# Mutating a minibinder against very short patch repair endonuclease

The target, bacterial very short patch repair endonuclease: MRLDPLTPEQRSERMSRIRNADTKPEMTVRRLVFSMGYRYRLHAKDLPGHPDLVFRSRKKVIFVHGCFWHQHGCNHYRMPKSKQDFWLPKLNKNVERDQRTYHTLKLMGWDYLVIWECQLTNMDSIGRIIKDFLG

The starting binder, 67 residues long: MKTQDQLLDMLLDELLRAAEEEGASPFELFDIADEFVERHAEEIRAASPGPDPDNPFYEALADVMRN

Predicted structure:
């Protein structure tokens, strides 16, 4: 049991641990894409939305979206039952930002693919989708 | 009498235990936060300087849920 209040650094460390407690969907996709023989760049700060995987020679990107945060609407996540006046503005801003991001990418001559975390339960299906997208 | 920071630390301890030790889903983290805020409603209101006493707790939840 903790006897003293958390310092700011201790609080930040705890928040980071909660944030990272599960395997990240983007790492799952990165490993799959690499195993299929494709190579990609990370940390493309010059592209809208900071895509998770960037294939510059192909002018293609892949986004890996959490189903809650980007409002996928699938059975794996639901809208919270309480505090909708808090949650809806945040989630709607994400969806609006996503739409602007996709539009800007197309104007720049890039193709994009969105992979939702709930789709990762069927890795064979995702592999086919990625191969069809990347070629 | 607990401060807002002490109450936030208590919520984070519950969320951390649920996430790391119990493998809690996002739905379970929502429920934990909702139940925490209900259980500590008087303390949260007393510790709040503003009109929306629950907001800092939901901001903390939103922060830890971002990947």
């Amino acid at each position: 049991m903790r006897l003293d209040p958390l310092t700011p650094e201790q609080r930040s460390e705890r928040m980071s641990r909660i944030r990272n407690a599960d395997t990240k969907p983007e790492m799952t996709v990165r490993r799959l894409v690499f195993s299929m023989g494709y190579r990609y760049r990370l940390h493309a700060k010059d592209l809208p939305g900071h895509p998770d995987l960037v294939f510059r020679s192909r002018k293609k990107v892949i986004f890996v979206h959490g189903c809650f945060w980007h409002q996928h609407g699938c059975n794996h996540y639901r809208m919270p039952k309480s505090k909708q006046d808090f949650w809806l503005p945040k989630l709607n801003k994400n969806v609006e930002r996503d739409q602007r991001t996709y539009h800007t990418l197309k104007l720049m001559g890039w193709d994009y693919l969105v992979i939702w975390e709930c789709q990762l339960t069927n890795m064979d299906s995702i592999g086919r989708i990625i191969k069809d997208f990347l070629g | 009498m607990k401060t807002q920071d002490q109450l936030l630390d208590m919520l984070l301890d519950e969320l951390l235990r649920a996430a790391e030790e119990e493998g809690a889903s996002p739905f379970e983290l929502f429920d934990i936060a909702d139940e925490f805020v209900e259980r500590h409603a008087e303390e949260i209101r007393a510790a709040s300087p503003g009109p929306d006493p629950d907001n800092p707790f939901y901001e903390a939840l939103a922060d830890v849920m971002r990947n």

The site combines basic target residues, including Arg11, Arg17, Arg78 and Lys83, with nonpolar ones, including Met15, Ile18, Phe68, Trp69, Phe86 and Trp87. Three binder helices meet this surface. All structures and binding outcomes here come from computation rather than measurement.

## Trial 1: E59V

Binder Glu59, in helix 3, lies against target Phe86 and forms a salt bridge with Lys90. In the E59V variant, predicted recognition of the target is far poorer. No reliable pose emerges, perhaps because valine loses the charge pair and suits helices less well. The starting design remains the current lead.

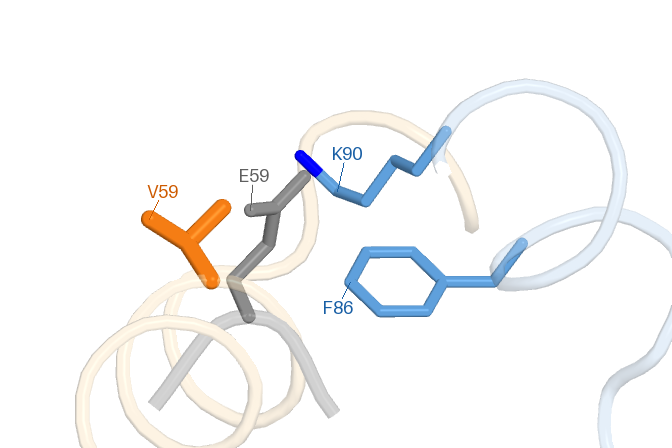
E59V, with the old side chain gray, the new one orange, and target Phe86 and Lys90 blue. Only one of the repeated predictions is pictured each time, with dashes for its possible hydrogen bonds; a bond that most other predictions lack is treated as absent in the text.

## Trial 2: F27E

Binder Phe27, in helix 2, rests against target His76, Tyr77 and Arg78. With F27E, modelled binding comes out stronger than for the current lead. Glu27 only grazes Tyr77 and Arg78, while binder Asn67 gains a backbone hydrogen bond with target Gly66. An acid may suit this basic neighborhood better than a ring. F27E is kept.

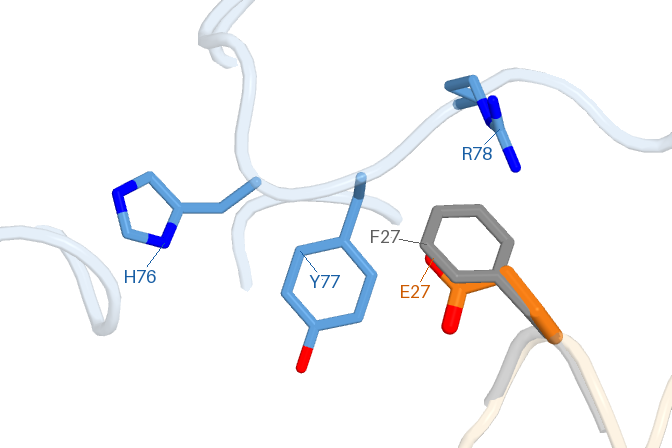
F27E beside target His76, Tyr77 and Arg78.

## Trial 3: F30L

Binder Phe30, in helix 2, contacts target Phe68, Pro80 and Trp87. Introduced into the binder, F30L improves predicted affinity. Leucine gives up Pro80 but retains both aromatic partners, suggesting that a smaller nonpolar group fits them more comfortably. The current lead now carries F27E+F30L.

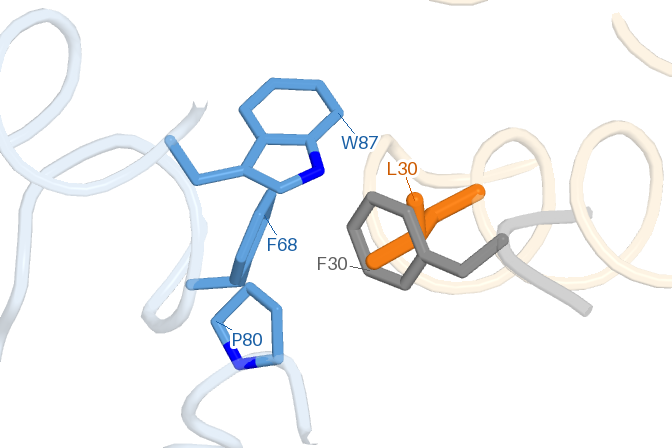
F30L beside target Phe68, Pro80 and Trp87.

## Trial 4: D9W+G23Y

Binder Asp9, in helix 1, hydrogen-bonds to the target's Leu6 backbone and pairs with Arg11; loop residue Gly23 grazes target Thr23. In the D9W+G23Y variant, computed recognition is much poorer, with no dependable pose. Losing Asp9's polar contacts is a plausible cause, although either mutation could be responsible.

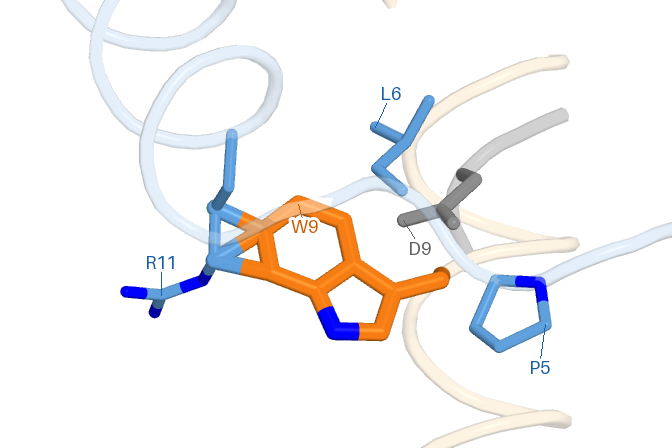
D9W beside target Pro5, Leu6 and Arg11.

## Trial 5: D5N

Binder Asp5, in helix 1, makes a salt bridge and a backbone hydrogen bond with target Arg11. With D5N, predicted binding comes out far weaker, and the binder's placement is uncertain. Asparagine is similar in size but neutral, so the charge probably matters.

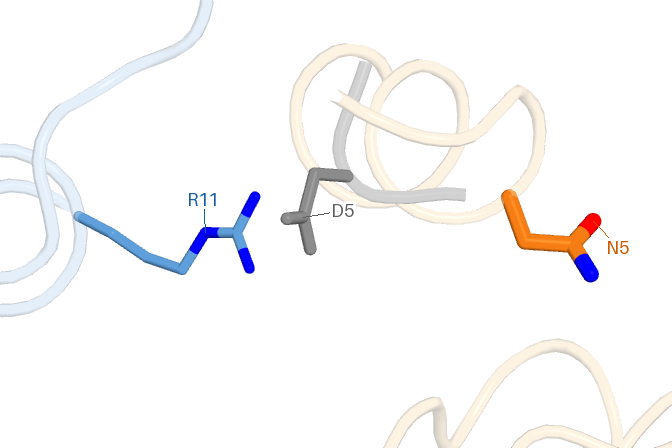
D5N overlaid on the earlier pose, near target Arg11.

## Trial 6: E27D+D63A

In the current lead, Glu27 forms a salt bridge with target Arg78. Binder Asp63, in helix 3, touches target Met15 and pairs with Arg19. Together, E27D+D63A severely compromise predicted affinity. Asp27 still pairs with Arg78, but Ala63 loses Arg19 and scarcely reaches Met15, and the binder shifts. Neither mutation can be blamed alone.

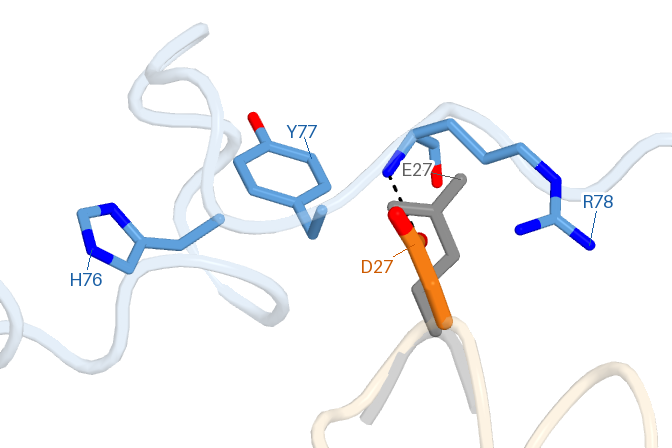
E27D near target His76, Tyr77 and Arg78, with the old binder overlaid on the new pose.

## Trial 7: D5G+M65Y

Binder Asp5 pairs with target Arg11, while Met65, in helix 3, contacts target Phe68. In the D5G+M65Y variant, modelled recognition is far poorer and no clear pose results. Removing Asp5's charge may be enough, as D5N suggests, leaving tyrosine's effect unknown.

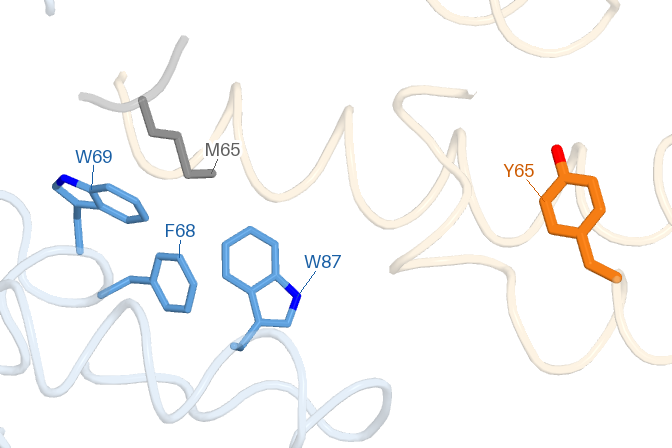
M65Y overlaid on the earlier pose, near target Phe68, Trp69 and Trp87.

## Trial 8: L15I+N67Y

Binder Leu15, in helix 1, brushes target Ile18; the binder's terminal Asn67 now has no consistent partner. With L15I+N67Y, computed binding comes out much weaker. The pose is unreliable, and such sparse contacts do not explain why.

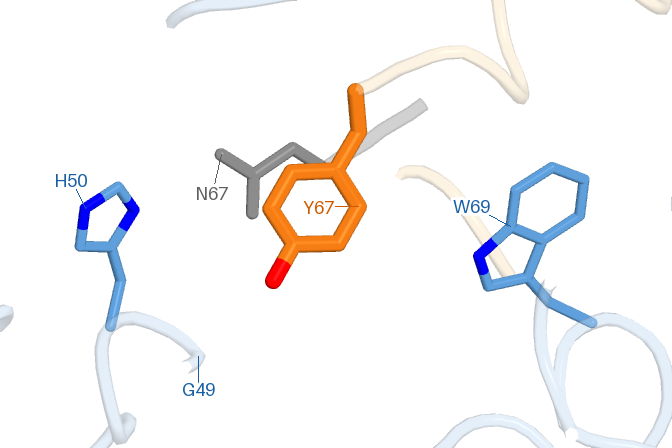
N67Y beside target Gly49, His50 and Trp69.

## Trial 9: L15M+N67S

The same two peripheral binder residues become flexible methionine and small, polar serine. Introducing L15M+N67S sharply lowers predicted affinity and leaves the placement unresolved. Bulk at the terminus seems an unlikely common cause, since serine is smaller than asparagine.

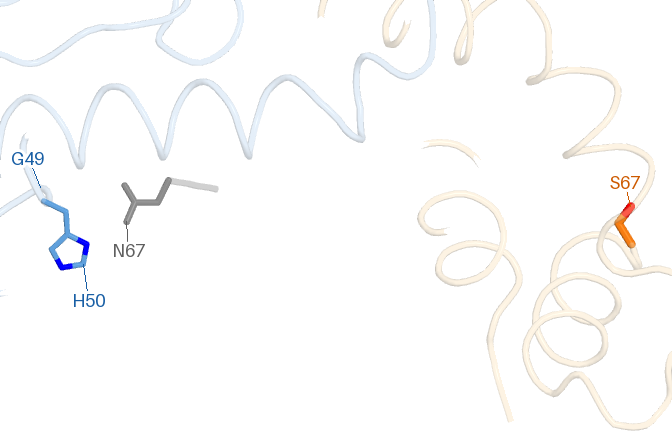
N67S overlaid on the earlier pose, near target Gly49 and His50.

## Trial 10: L12M+N67E

Binder Leu12, in helix 1, sits against target Arg11 and Met15, whereas Asn67 lacks a regular contact. In the L12M+N67E variant, predicted recognition is far poorer, without a convincing pose. Methionine may disturb the packing, but the terminal mutation could equally be responsible.

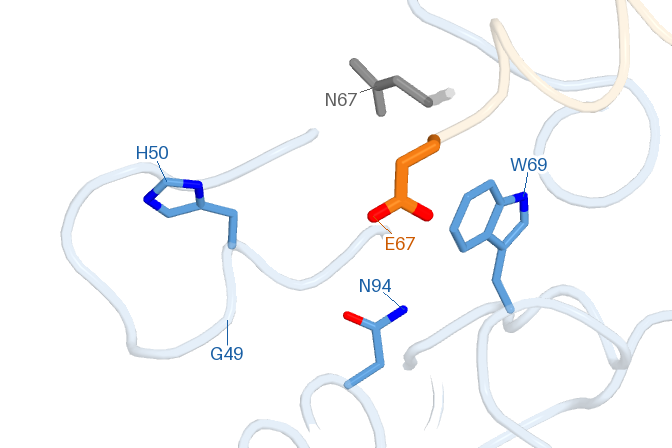
N67E beside target Gly49, His50, Trp69 and Asn94.

## Trial 11: D63Y

Binder Asp63 contacts target Met15 and pairs with Arg19. With D63Y, modelled binding comes out far weaker than for the current lead, and the pose is uncertain. A large neutral ring may be a poor substitute for a small acid here.

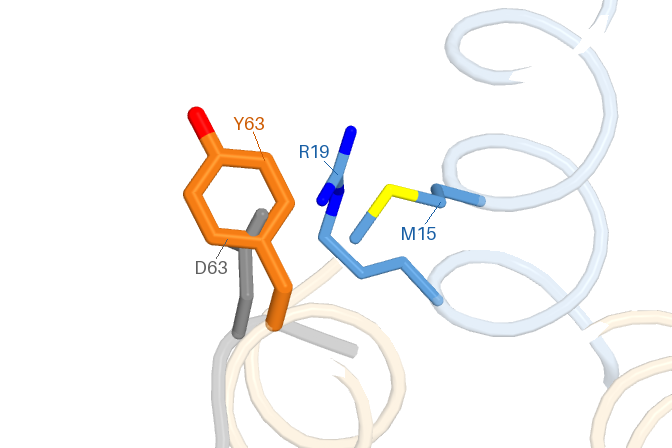
D63Y overlaid on the earlier pose, near target Met15 and Arg19.

## Trial 12: N67L

Binder Asn67, with no lasting target contact, now changes alone. Introducing N67L greatly compromises predicted affinity, and no reliable pose is found. Contacts offer no explanation, but this sensitivity suggests that position 67 may have contributed to the losses in trials 8 to 10.

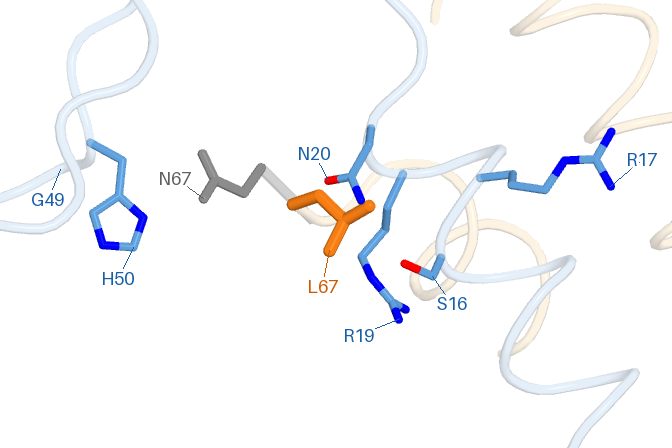
N67L overlaid on the earlier pose, near target Arg19, Asn20 and His50.

## Trial 13: G23W+N67Q

Binder Gly23 lightly touches target Thr23, and binder Asn67 has no fixed partner. In the G23W+N67Q variant, computed recognition is much poorer. Trp23 and Gln67 merely skim target Asp22 and Trp69, respectively. The loop may need glycine's flexibility, though the two effects cannot be separated.

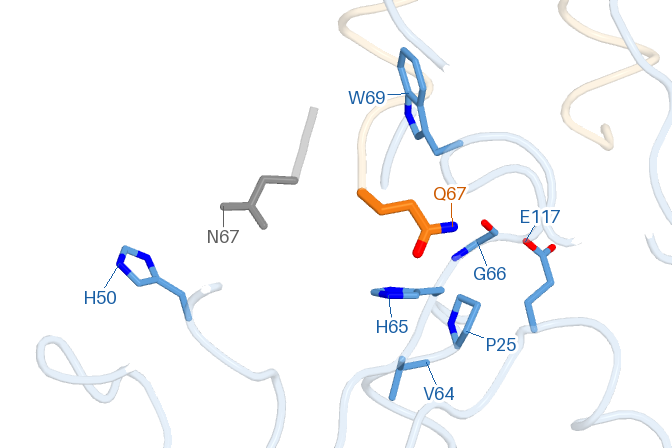
N67Q beside target His50, Gly66 and Trp69.

## Trial 14: Y58I

Binder Tyr58, in helix 3, nestles against target Lys83, Phe86 and Trp87. With Y58I, predicted binding comes out far weaker, with no well-defined pose. Isoleucine probably cannot span the surface that the flat ring covers.

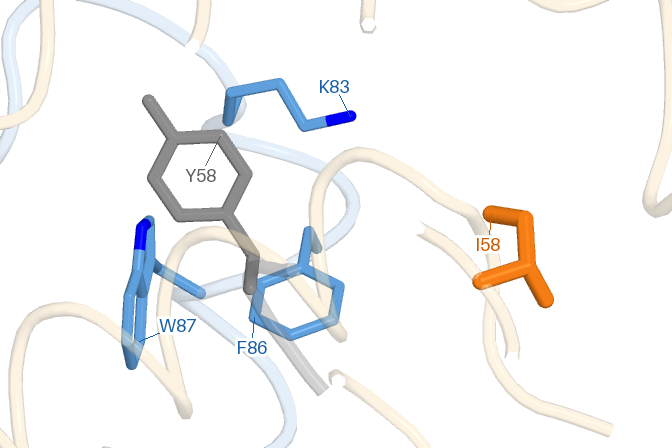
Y58I overlaid on the earlier pose, near target Lys83, Phe86 and Trp87.

## Trial 15: A60I+R66W

In binder helix 3, Ala60 grazes target Met15, while Arg66 touches target Trp69 and sits near the like-charged Arg19. Introduced together, A60I+R66W improve predicted affinity.

Trp66 contacts target Trp69, Trp87, Lys90, Leu91 and Asn94, and hydrogen-bonds to Asn94; Ile60 still only brushes Met15. Binder Glu27 gains contact with target Phe68 as Met65 loses it, and binder Asp63 loses its salt bridge. Broader packing and relief of repulsion at position 66 are plausible reasons, but neither mutation is tested alone. Both join the current lead.

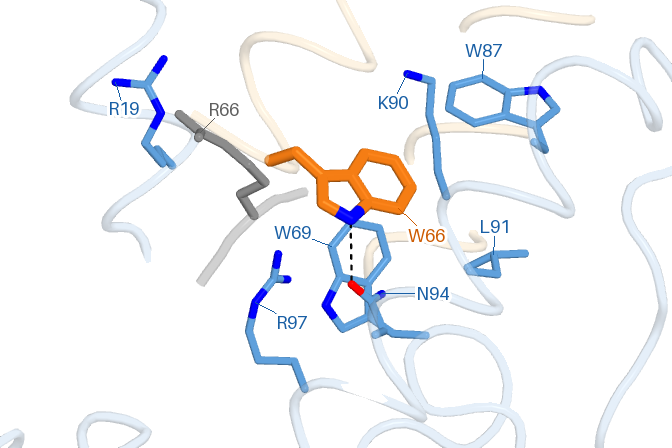
R66W among target Arg19, Trp69, Trp87, Lys90, Leu91 and Asn94.

## Trial 16: D63Y

In the current lead, Asp63 now contacts only target Met15. In this D63Y variant, predicted recognition is again far poorer. Tyr63 keeps the Met15 contact, but binder Trp66 loses target Leu91. With no salt bridge left to break, size or overall charge may better explain both D63Y results.

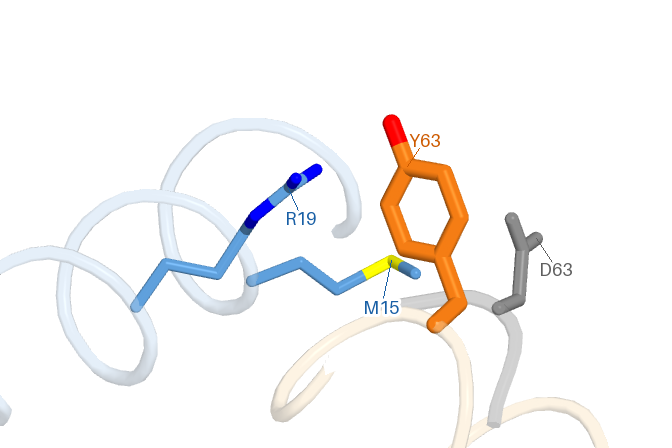
D63Y beside target Met15 and Arg19.

## Trial 17: L61E

Binder Leu61, in helix 3, touches target Trp87 in the starting design but has no persistent partner now. With L61E, modelled binding comes out much weaker, and the placement is doubtful. A charge here may disrupt the binder's own nonpolar packing.

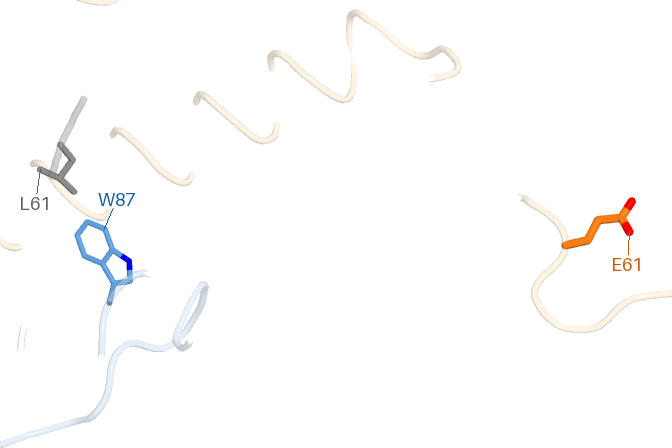
L61E overlaid on the earlier pose, near target Trp87.

## Trial 18: L8D

Binder Leu8, in helix 1, makes only glancing contact with target Arg11. Introducing L8D severely compromises predicted affinity, leaving no trustworthy pose. Although an acid might attract Arg11, leucine may be needed to support the binder's fold.

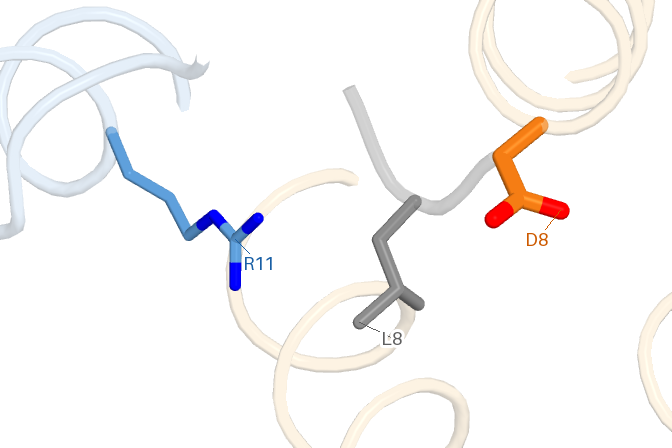
L8D overlaid on the earlier pose, near target Arg11.

## F27E+F30L+A60I+R66W

The best design carries these four mutations, has a confidently modelled interface and is predicted to bind far better than the start. Its sequence is: MKTQDQLLDMLLDELLRAAEEEGASPEELLDIADEFVERHAEEIRAASPGPDPDNPFYEILADVMWN

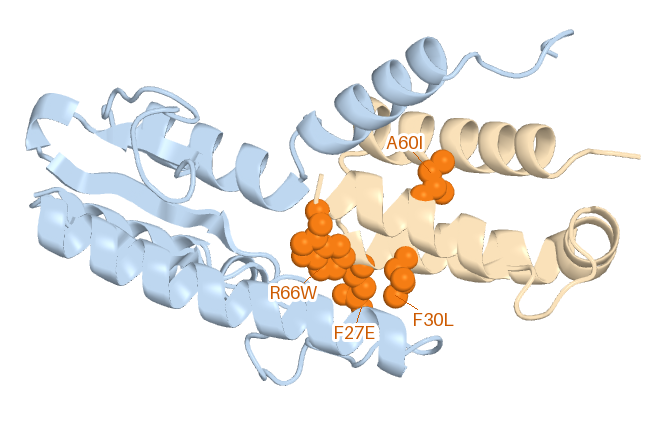
The final complex, with the target pale blue, the binder pale orange and the mutated side chains as orange spheres.

The predictions favor acidic binder residues facing the target's basic ones: Asp5 and Asp9 at Arg11, with Asp13, Glu20, Glu28, Asp31 and Asp54 forming further, untested salt bridges. Glutamate is preferred to phenylalanine at binder position 27, and Glu59 and Asp63 are worth retaining.

For packing, they favor binder Leu30 against target Phe68 and Trp87, and aromatic Tyr58 against target Phe86 and Trp87. Binder Trp66, introduced with Ile60, reaches target Trp69, Trp87 and Asn94, while aliphatic Leu12, Leu16 and Val64 cover target Met15 and Ile18.

They argue against neutralizing binder Asp5, placing tyrosine at position 63, or replacing Leu8 or Leu61 with acids. Binder Gly23 and Asn67 also deserve caution: every variant that alters either fares far worse, although only Asn67 is tested alone. A residue with little target contact is not necessarily free to change.